# Reshaping a nanobody against THEM4

Our target was the acyl-coenzyme A thioesterase THEM4: MSGPTPVLSDDRRCFACGPENPHGLRLSFDYGDGVANSTFVAGSGFGGWTTIVHGGIIVTLLDEAMAHAAIASGTRAVTARLEVRFRKAAPVGVPLHIEGRLEGRRGRLLTLTATVSAVDGTLYAQGRGRFVADDGSSG

Our starting binder was a 117-residue nanobody: QLQLVESGGGLVQAGGSLRLSCTASGSSNRMGWFRQGPGKEREFVASIHWSGAFIYYVDSVKGRFTISRDNAKNTLYLQMNSLKSEDTAVYYCAAFDLHSDDYYKHWGKGTRVTVSS

Folding the sequences together gives this model.
């Protein structure tokens, strides 16, 4: 037997949803039919301009929500393109509702959207993404 | 266009209860209640996700009001207990379409709640 083959494994340390990454966001998603939902409260360390959540963190929330919406539909997929619209500055220290939604699929190409909003429906940001399914699985 | 019709408002004595309903012409993934008291701006009261999870209340109604929904009937409810005079308002049902480029809230016409004495 030749030398060891590298093993690719989930070490639970993903920056966005890894429960064991001490520097991560530790997002946990609830799934529906092609939809993934989470809540995130950004500590002061996630600010970009004093009390406003850094735009890069908002992009991470959107991307992860879309990836999890794909998982909710039965598909693992990777981001190929991401467009973000920042509507309003999101404050640190308040609950942010995060939702991803599968909009459609053509072959291995998935179209997904995501939102970051306040509990009252105030929209902070929207994402639209094109994702590529990880393999050619039947369904 | 999504249409929302509220019902169940009326006159009630302080300490009493009312149950508001809102029937939607179609589904929405998040719905909520807002209210506008005399001389005041419309304020958030409660919201709920279509799954029945992610329920939020304004602090002034926590423990007294309960939001719920029946997805089979496309109906949103607000159970209002231990009513106070400051709860007097027109109550509006709202549905949130945050994923579209036209993101906006859909509003009902409102139902009046008056809490006496």
């Amino acid at each position: 037997m030749s030398g060891p083959t590298p093993v690719l494994s989930d070490d639970r340390r993903c920056f966005a949803c890894g429960p064991e990454n001490p520097h991560g966001l530790r997002l946990s998603f609830d799934y529906g039919d092609g939809v993934a939902n989470s809540t995130f409260v950004a500590g002061s360390g996630f600010g970009g301009w004093t009390t406003i959540v850094h735009g890069g963190i908002i992009v991470t929330l959107l991307d992860e929500a879309m990836a999890h919406a794909a998982i909710a539909s039965g598909t693992r997929a990777v981001t190929a393109r991401l467009e973000v619209r920042f509507r309003k500055a999101a404050p640190v220290g308040v609950p942010l509702h995060i939702e991803g939604r599968l909009e459609g699929r053509r072959g291995r190409l998935l179209t997904l959207t995501a939102t970051v909003s306040a509990v009252d429906g105030t929209l902070y940001a929207q994402g639209r993404g094109r994702f590529v399914a990880d393999d050619g699985s039947s369904g | 266009q999504l249409q929302l019709v509220e019902s169940g408002g009326g006159l009630v004595q302080a300490g009493g209860s009312l149950r508001l309903s809102c029937t939607a012409s179609g589904s929405s993934n998040r719905m909520g209640w807002f209210r506008q008291g005399p001389g005041k701006e419309r304020e958030f009261v409660a919201s709920i996700h279509w799954s029945g999870a992610f329920i939020y209340y304004v602090d002034s109604v926590k423990g007294r009001f309960t939001i719920s929904r029946d997805n089979a009937k496309n109906t949103l409810y607000l159970q209002m207990n231990s009513l106070k005079s400051e709860d007097t308002a027109v109550y509006y049902c709202a549905a949130f379409d945050l994923h579209s480029d036209d993101y906006y809230k859909h509003w009902g016409k409102g139902t009046r709640v008056t809490v006496s004495s």

The site lay mostly on target strands, where polar residues such as N37, H97, E99 and R101 adjoined a loop bearing V119, D120, G121 and L123. Numbering runs sequentially along each chain, without an antibody scheme.

Nothing was measured at the bench; every structure and change in binding was a model's prediction. Each trial started from the best design so far, the baseline.

## Trial 1: R30G

We begin with binder R30, which lay against target H97 and hydrogen-bonded to it and to the A118 backbone. With glycine there, predicted affinity was far lower. No reliable pose emerged, perhaps because glycine removed those contacts and loosened the loop.

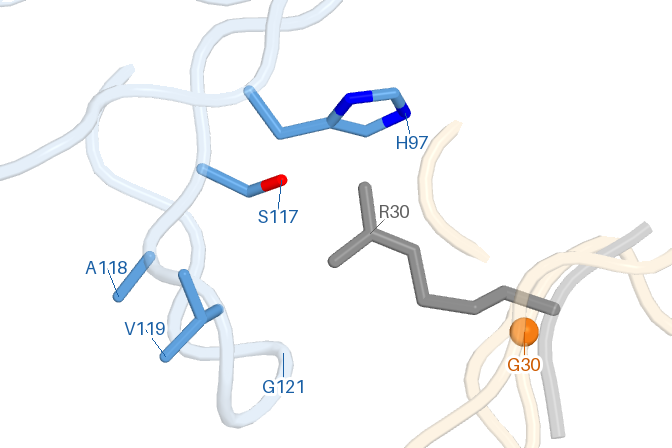
R30G near target H97 and A118, with the old side chain gray, the new one orange and target residues blue. Each close-up shows one of several predicted models, with close polar atoms joined by dashes; the discussion ignores those that don't recur across predictions.

## Trial 2: F54Q and L98S

Binder F54 rested on target D30, N37, S38 and H97, while binder L98 touched target T115 and L123 and bonded through its backbone to Q126. The variant was predicted to bind far more weakly and could not be placed with confidence. Losing hydrophobic surface at either position could explain that.

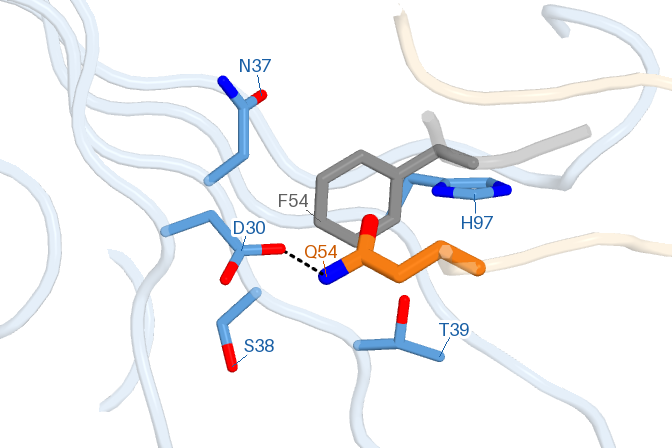
F54Q beside target D30, N37, S38 and H97.

## Trial 3: Y56F and D101S

Binder Y56 hydrogen-bonded to target T39 and leaned on V119; binder D101 only grazed target R85 and R87. Predicted affinity was lower after these replacements, and the pose was uncertain. The missing tyrosine hydroxyl or the missing charge may have been responsible.

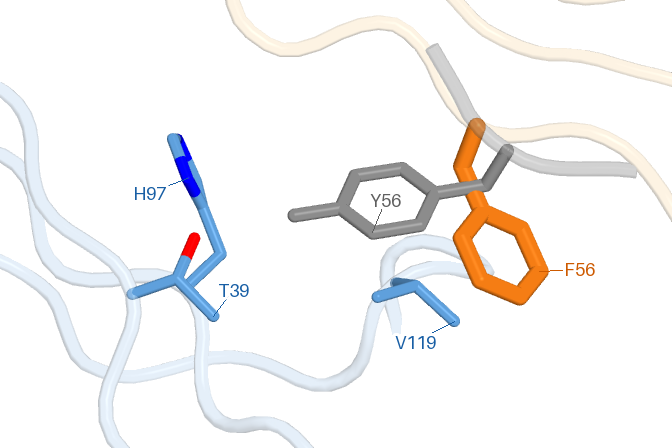
Y56F with target T39, H97 and V119.

## Trial 4: H99F and Y103G

Binder H99 hydrogen-bonded to target E99 and T113, nestling against R101, A114 and T115. Binder Y103 covered target R87 and L123. Replacing both left predicted affinity much lower, with no dependable pose. Lost hydrogen bonds and lost packing were both plausible causes.

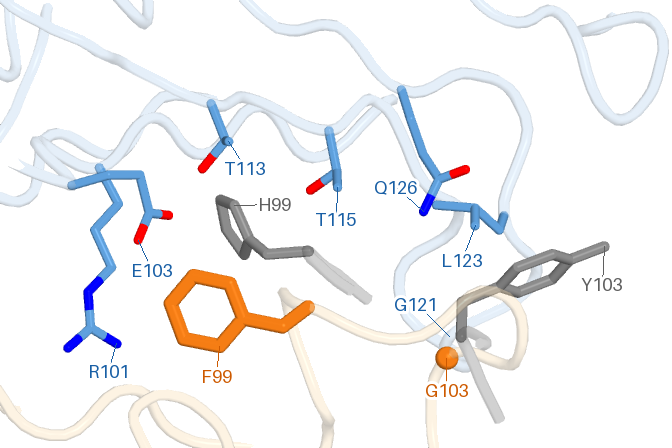
H99F and Y103G among target R101, T113, T115 and L123.

## Trial 5: R30F and H49Y

Binder R30 engaged target H97 and A118, and binder H49 hydrogen-bonded to target N37 and E99. This pair was predicted to bind more tightly and became the baseline. Binder F30 now lay on target D120 and G121, while binder Y49 met target H97 and hydrogen-bonded to S117. The rings may have worked together, one covering the loop as the other took over the histidine contact.

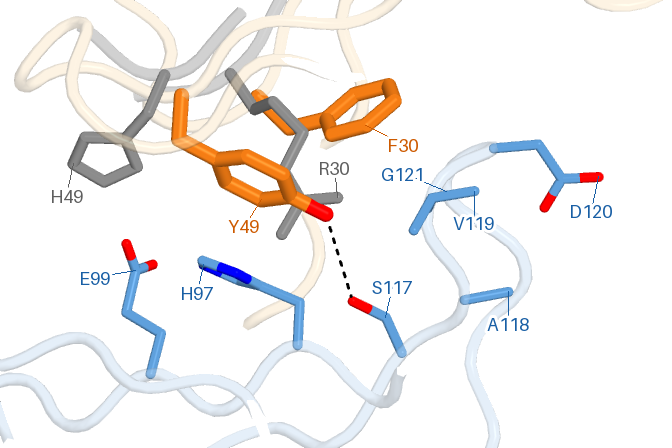
R30F and H49Y with target H97, S117, D120 and G121.

## Trial 6: N29D and S47E

Binder N29 hydrogen-bonded to target E99, and binder S47 to the target's V119 backbone. With two acids in their place, predicted affinity was far lower. No trustworthy pose was found, but repulsion from target E99 and D120 was a reasonable suspect.

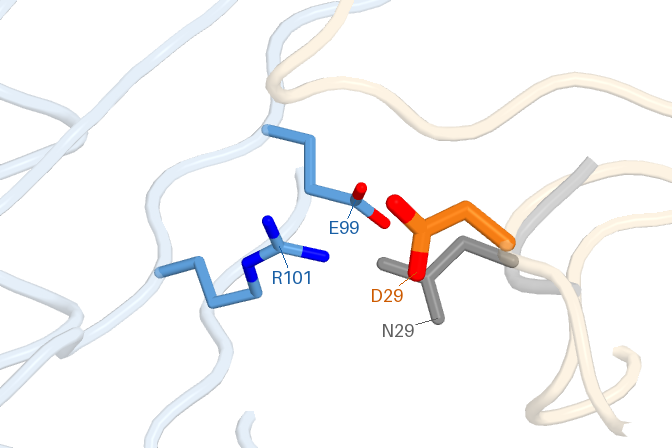
N29D, laid onto the earlier design's pose, near target E99 and R101.

## Trial 7: H99F

Here binder H99, the hydrogen-bond partner of target E99 and T113, was replaced alone. The variant was predicted to bind much more weakly, and its placement was unresolved. Phenylalanine lacks histidine's ring nitrogens, so this polar patch probably needed more than a flat ring.

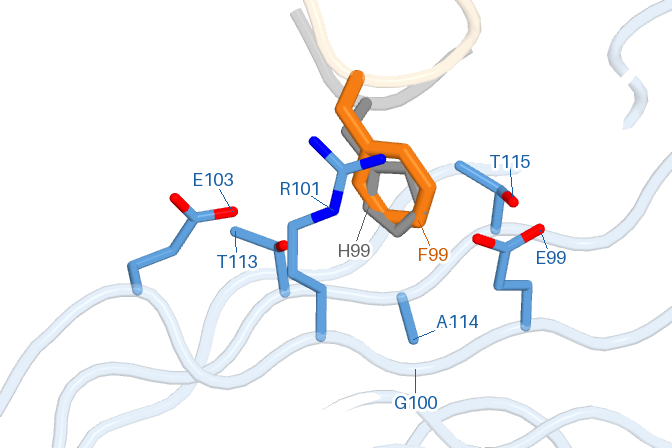
H99F beside target E99, R101 and T113.

## Trial 8: Y56L and Y103T

Binder Y56 contacted target T39 and V119. In this baseline, binder Y103 touched target L123 and hydrogen-bonded to the G121 backbone. Predicted affinity came out lower. Leucine still reached target V119 but lost the T39 bond, and threonine made no lasting contact. Binder F30 also left the target loop, suggesting that the disturbance spread.

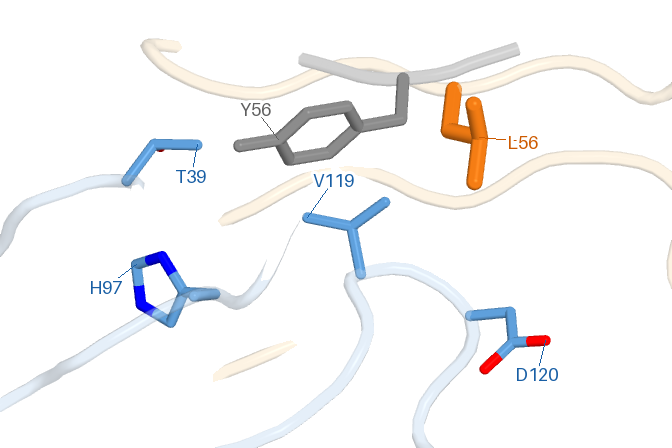
Y56L near target T39, H97 and V119.

## Trial 9: Y103I

What about replacing only binder Y103, which contacted target G121 and L123? With isoleucine, predicted affinity was essentially unchanged, and the baseline stood. Isoleucine found no stable partner, but neighbouring binder Y104 settled onto target L123, possibly compensating.

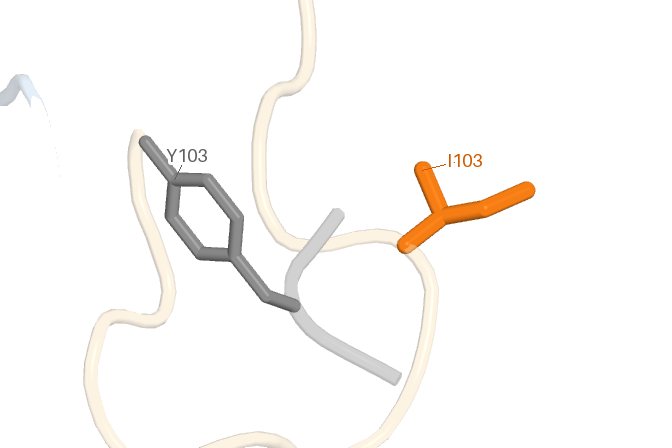
Y103I, with the old binder laid onto the new pose and no target residue close enough to draw.

## Trial 10: D101P

By now binder D101 touched target R85, formed a salt bridge with R128 and bonded through its backbone to R87. Proline gave higher predicted affinity and was carried forward. The salt bridge disappeared, but the proline's backbone bonded to both target R85 and R87, and binder Y56 gained a hydrogen bond to target H97. Proline restricts backbone motion and may have held the loop in a suitable shape.

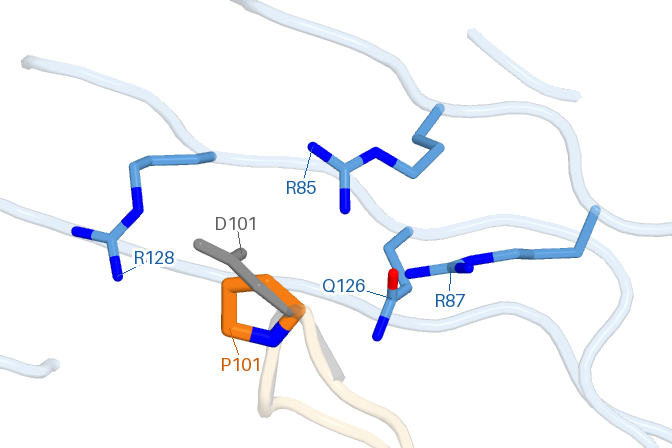
D101P among target R85, R87 and R128.

## Trial 11: Y103G

Binder Y103 still met target G121 and L123. Reduced to glycine, it left a design predicted to bind far more weakly. Glycine only brushed target L123 and Q126, and binder Y56 lost its bond to target H97, although binder W50 gained contacts. Since isoleucine had been tolerated, the likely problem was lost bulk or added flexibility.

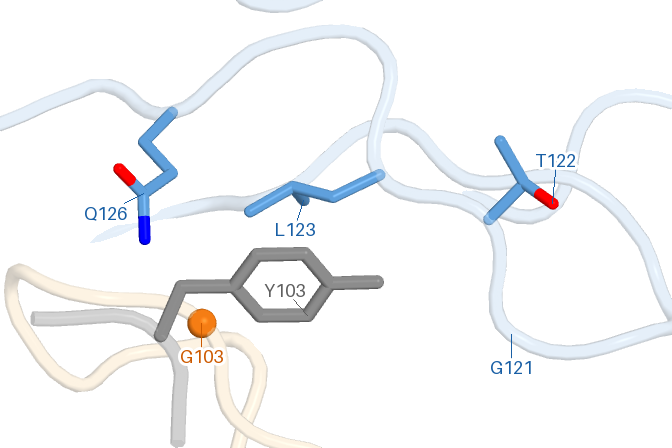
Y103G beside target G121, L123 and Q126.

## Trial 12: H99F and S100E

Binder H99 bonded to target E99 and T113, and the backbone of binder S100 to target Q126. Together, the replacements made predicted affinity much lower. Glutamate preserved the backbone bond, while phenylalanine occupied the same patch without either hydrogen bond. Given trial 7, H99F was the likelier cause.

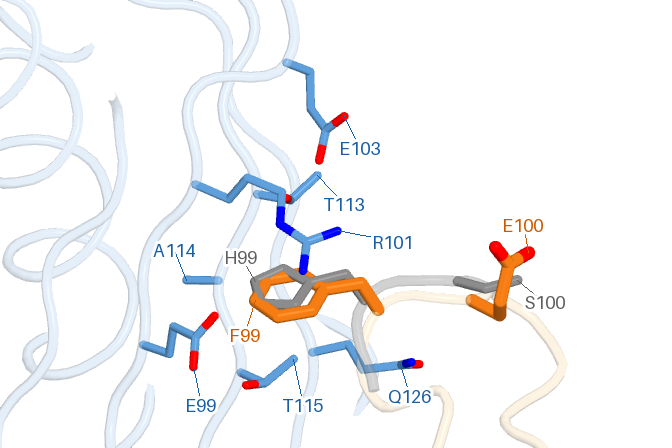
H99F and S100E with target E99, R101, T113 and Q126.

## Trial 13: H99F and Y104G

Binder H99 sat against the target strands, whereas binder Y104 had no persistent target contact. This variant was predicted to bind more weakly. Glycine made no lasting contact either, and binder F30 shifted off the target loop. Phenylalanine again lacked the bonds to target E99 and T113, which probably contributed.

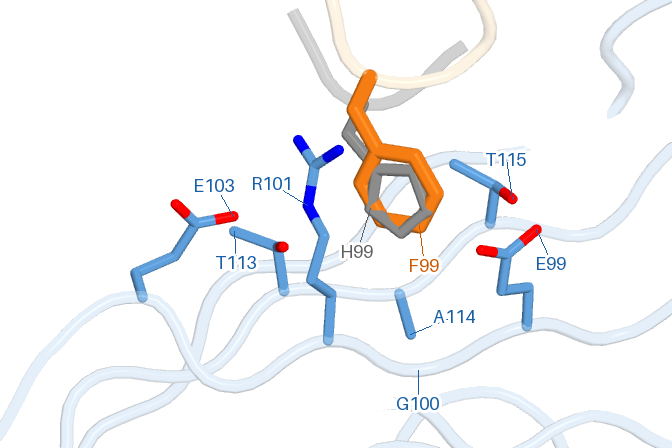
H99F near target E99, T113 and T115.

## Trial 14: G52N and S100E

Binder G52 had no regular partner on the target, and binder S100 offered its backbone to target Q126. Predicted affinity was higher, and both replacements joined the baseline. Binder E100 kept that bond and added a salt bridge to target R101, while binder N52 remained unengaged. Charge pairing was an appealing explanation, though neither replacement was tried alone.

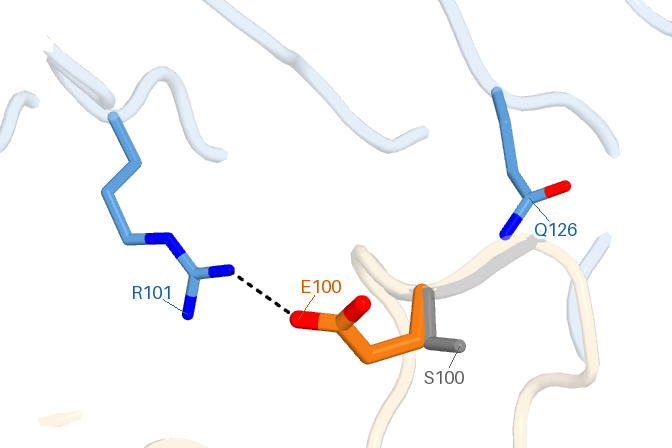
S100E beside target R101 and Q126.

## Trial 15: F54L and H99Q

Binder F54 covered the patch around target N37 and H97, and binder H99 still bonded to target E99 and T113. With both rings replaced, the design was predicted to bind much more weakly. There was no convincing pose to inspect, but keeping one position hydrophobic and the other polar was apparently insufficient.

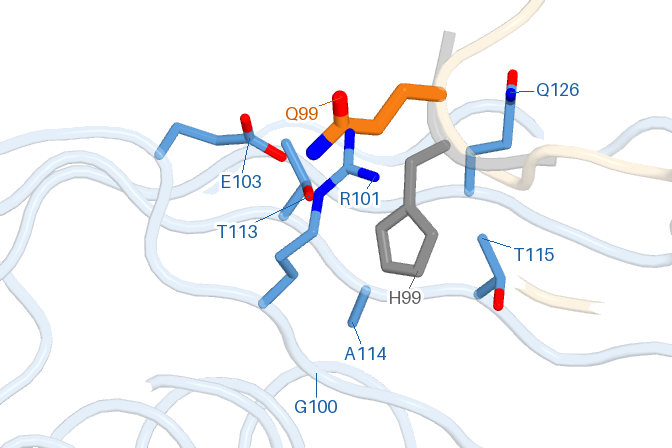
H99Q, laid onto the earlier design's pose, near target R101, T113 and T115.

## Trial 16: H99N

Asparagine then replaced binder H99, which lay across target E99, G100, R101, A114 and T115. Predicted affinity was far lower, and the pose was in doubt. Asparagine can form hydrogen bonds, but probably lacked histidine's reach and shape.

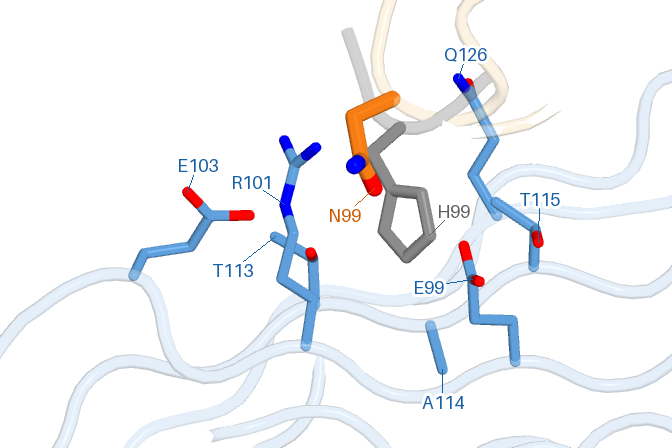
H99N, laid onto the earlier design's pose, with target E99, R101 and T113.

## Trial 17: S47D and Y103F

Binder S47 bonded to the target's V119 backbone, and binder Y103 now rested on target R87 and L123. The pair was predicted to bind far more weakly, with no settled pose. Because phenylalanine kept the ring, suspicion fell on the acid at binder position 47, although its effect was never isolated.

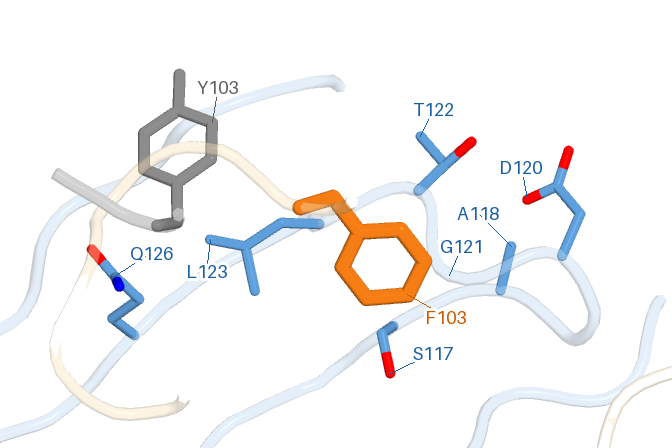
Y103F, laid onto the earlier design's pose, near target G121 and L123.

## What this target wants from a binder

The best design came from trial 14 and carried R30F, H49Y, G52N, S100E and D101P. Its interface was confidently modelled, and its predicted affinity was far higher than at the start.

Its sequence was: QLQLVESGGGLVQAGGSLRLSCTASGSSNFMGWFRQGPGKEREFVASIYWSNAFIYYVDSVKGRFTISRDNAKNTLYLQMNSLKSEDTAVYYCAAFDLHEPDYYKHWGKGTRVTVSS

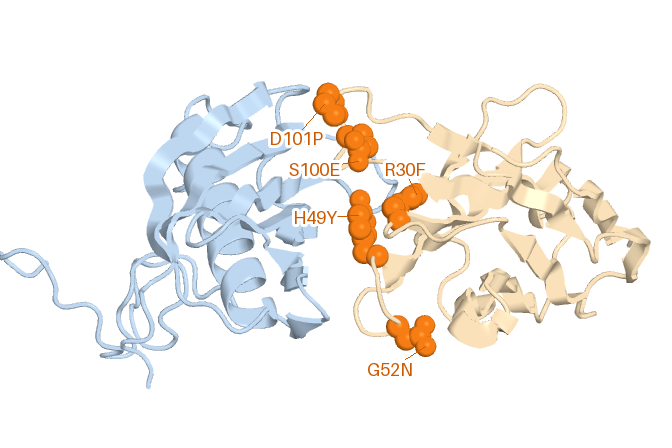
The final complex, with the target pale blue, the binder pale orange and side chains that differ from the start as orange spheres.

So what did the predictions favor? Most consistently, they favored histidine at binder position 99, packing against the strands while bonding to target E99 and T113. They also favored aromatic binder residues: F30 on the target loop, and Y49, F54 and Y56 around target H97. Binder L98 and Y103 covered target L123, with isoleucine tolerated at 103. Binder P101 suited the loop facing target R87, and binder E100 complemented target R101. Small, neutral binder N29 and S47 supplied hydrogen bonds.

The predictions argued against replacing binder H99 or putting glycine at binder positions 30 or 103. More tentatively, since these replacements came only in pairs, they disfavored acids at binder positions 29 and 47, polar side chains at 54 and 98, and giving up tyrosine at 56.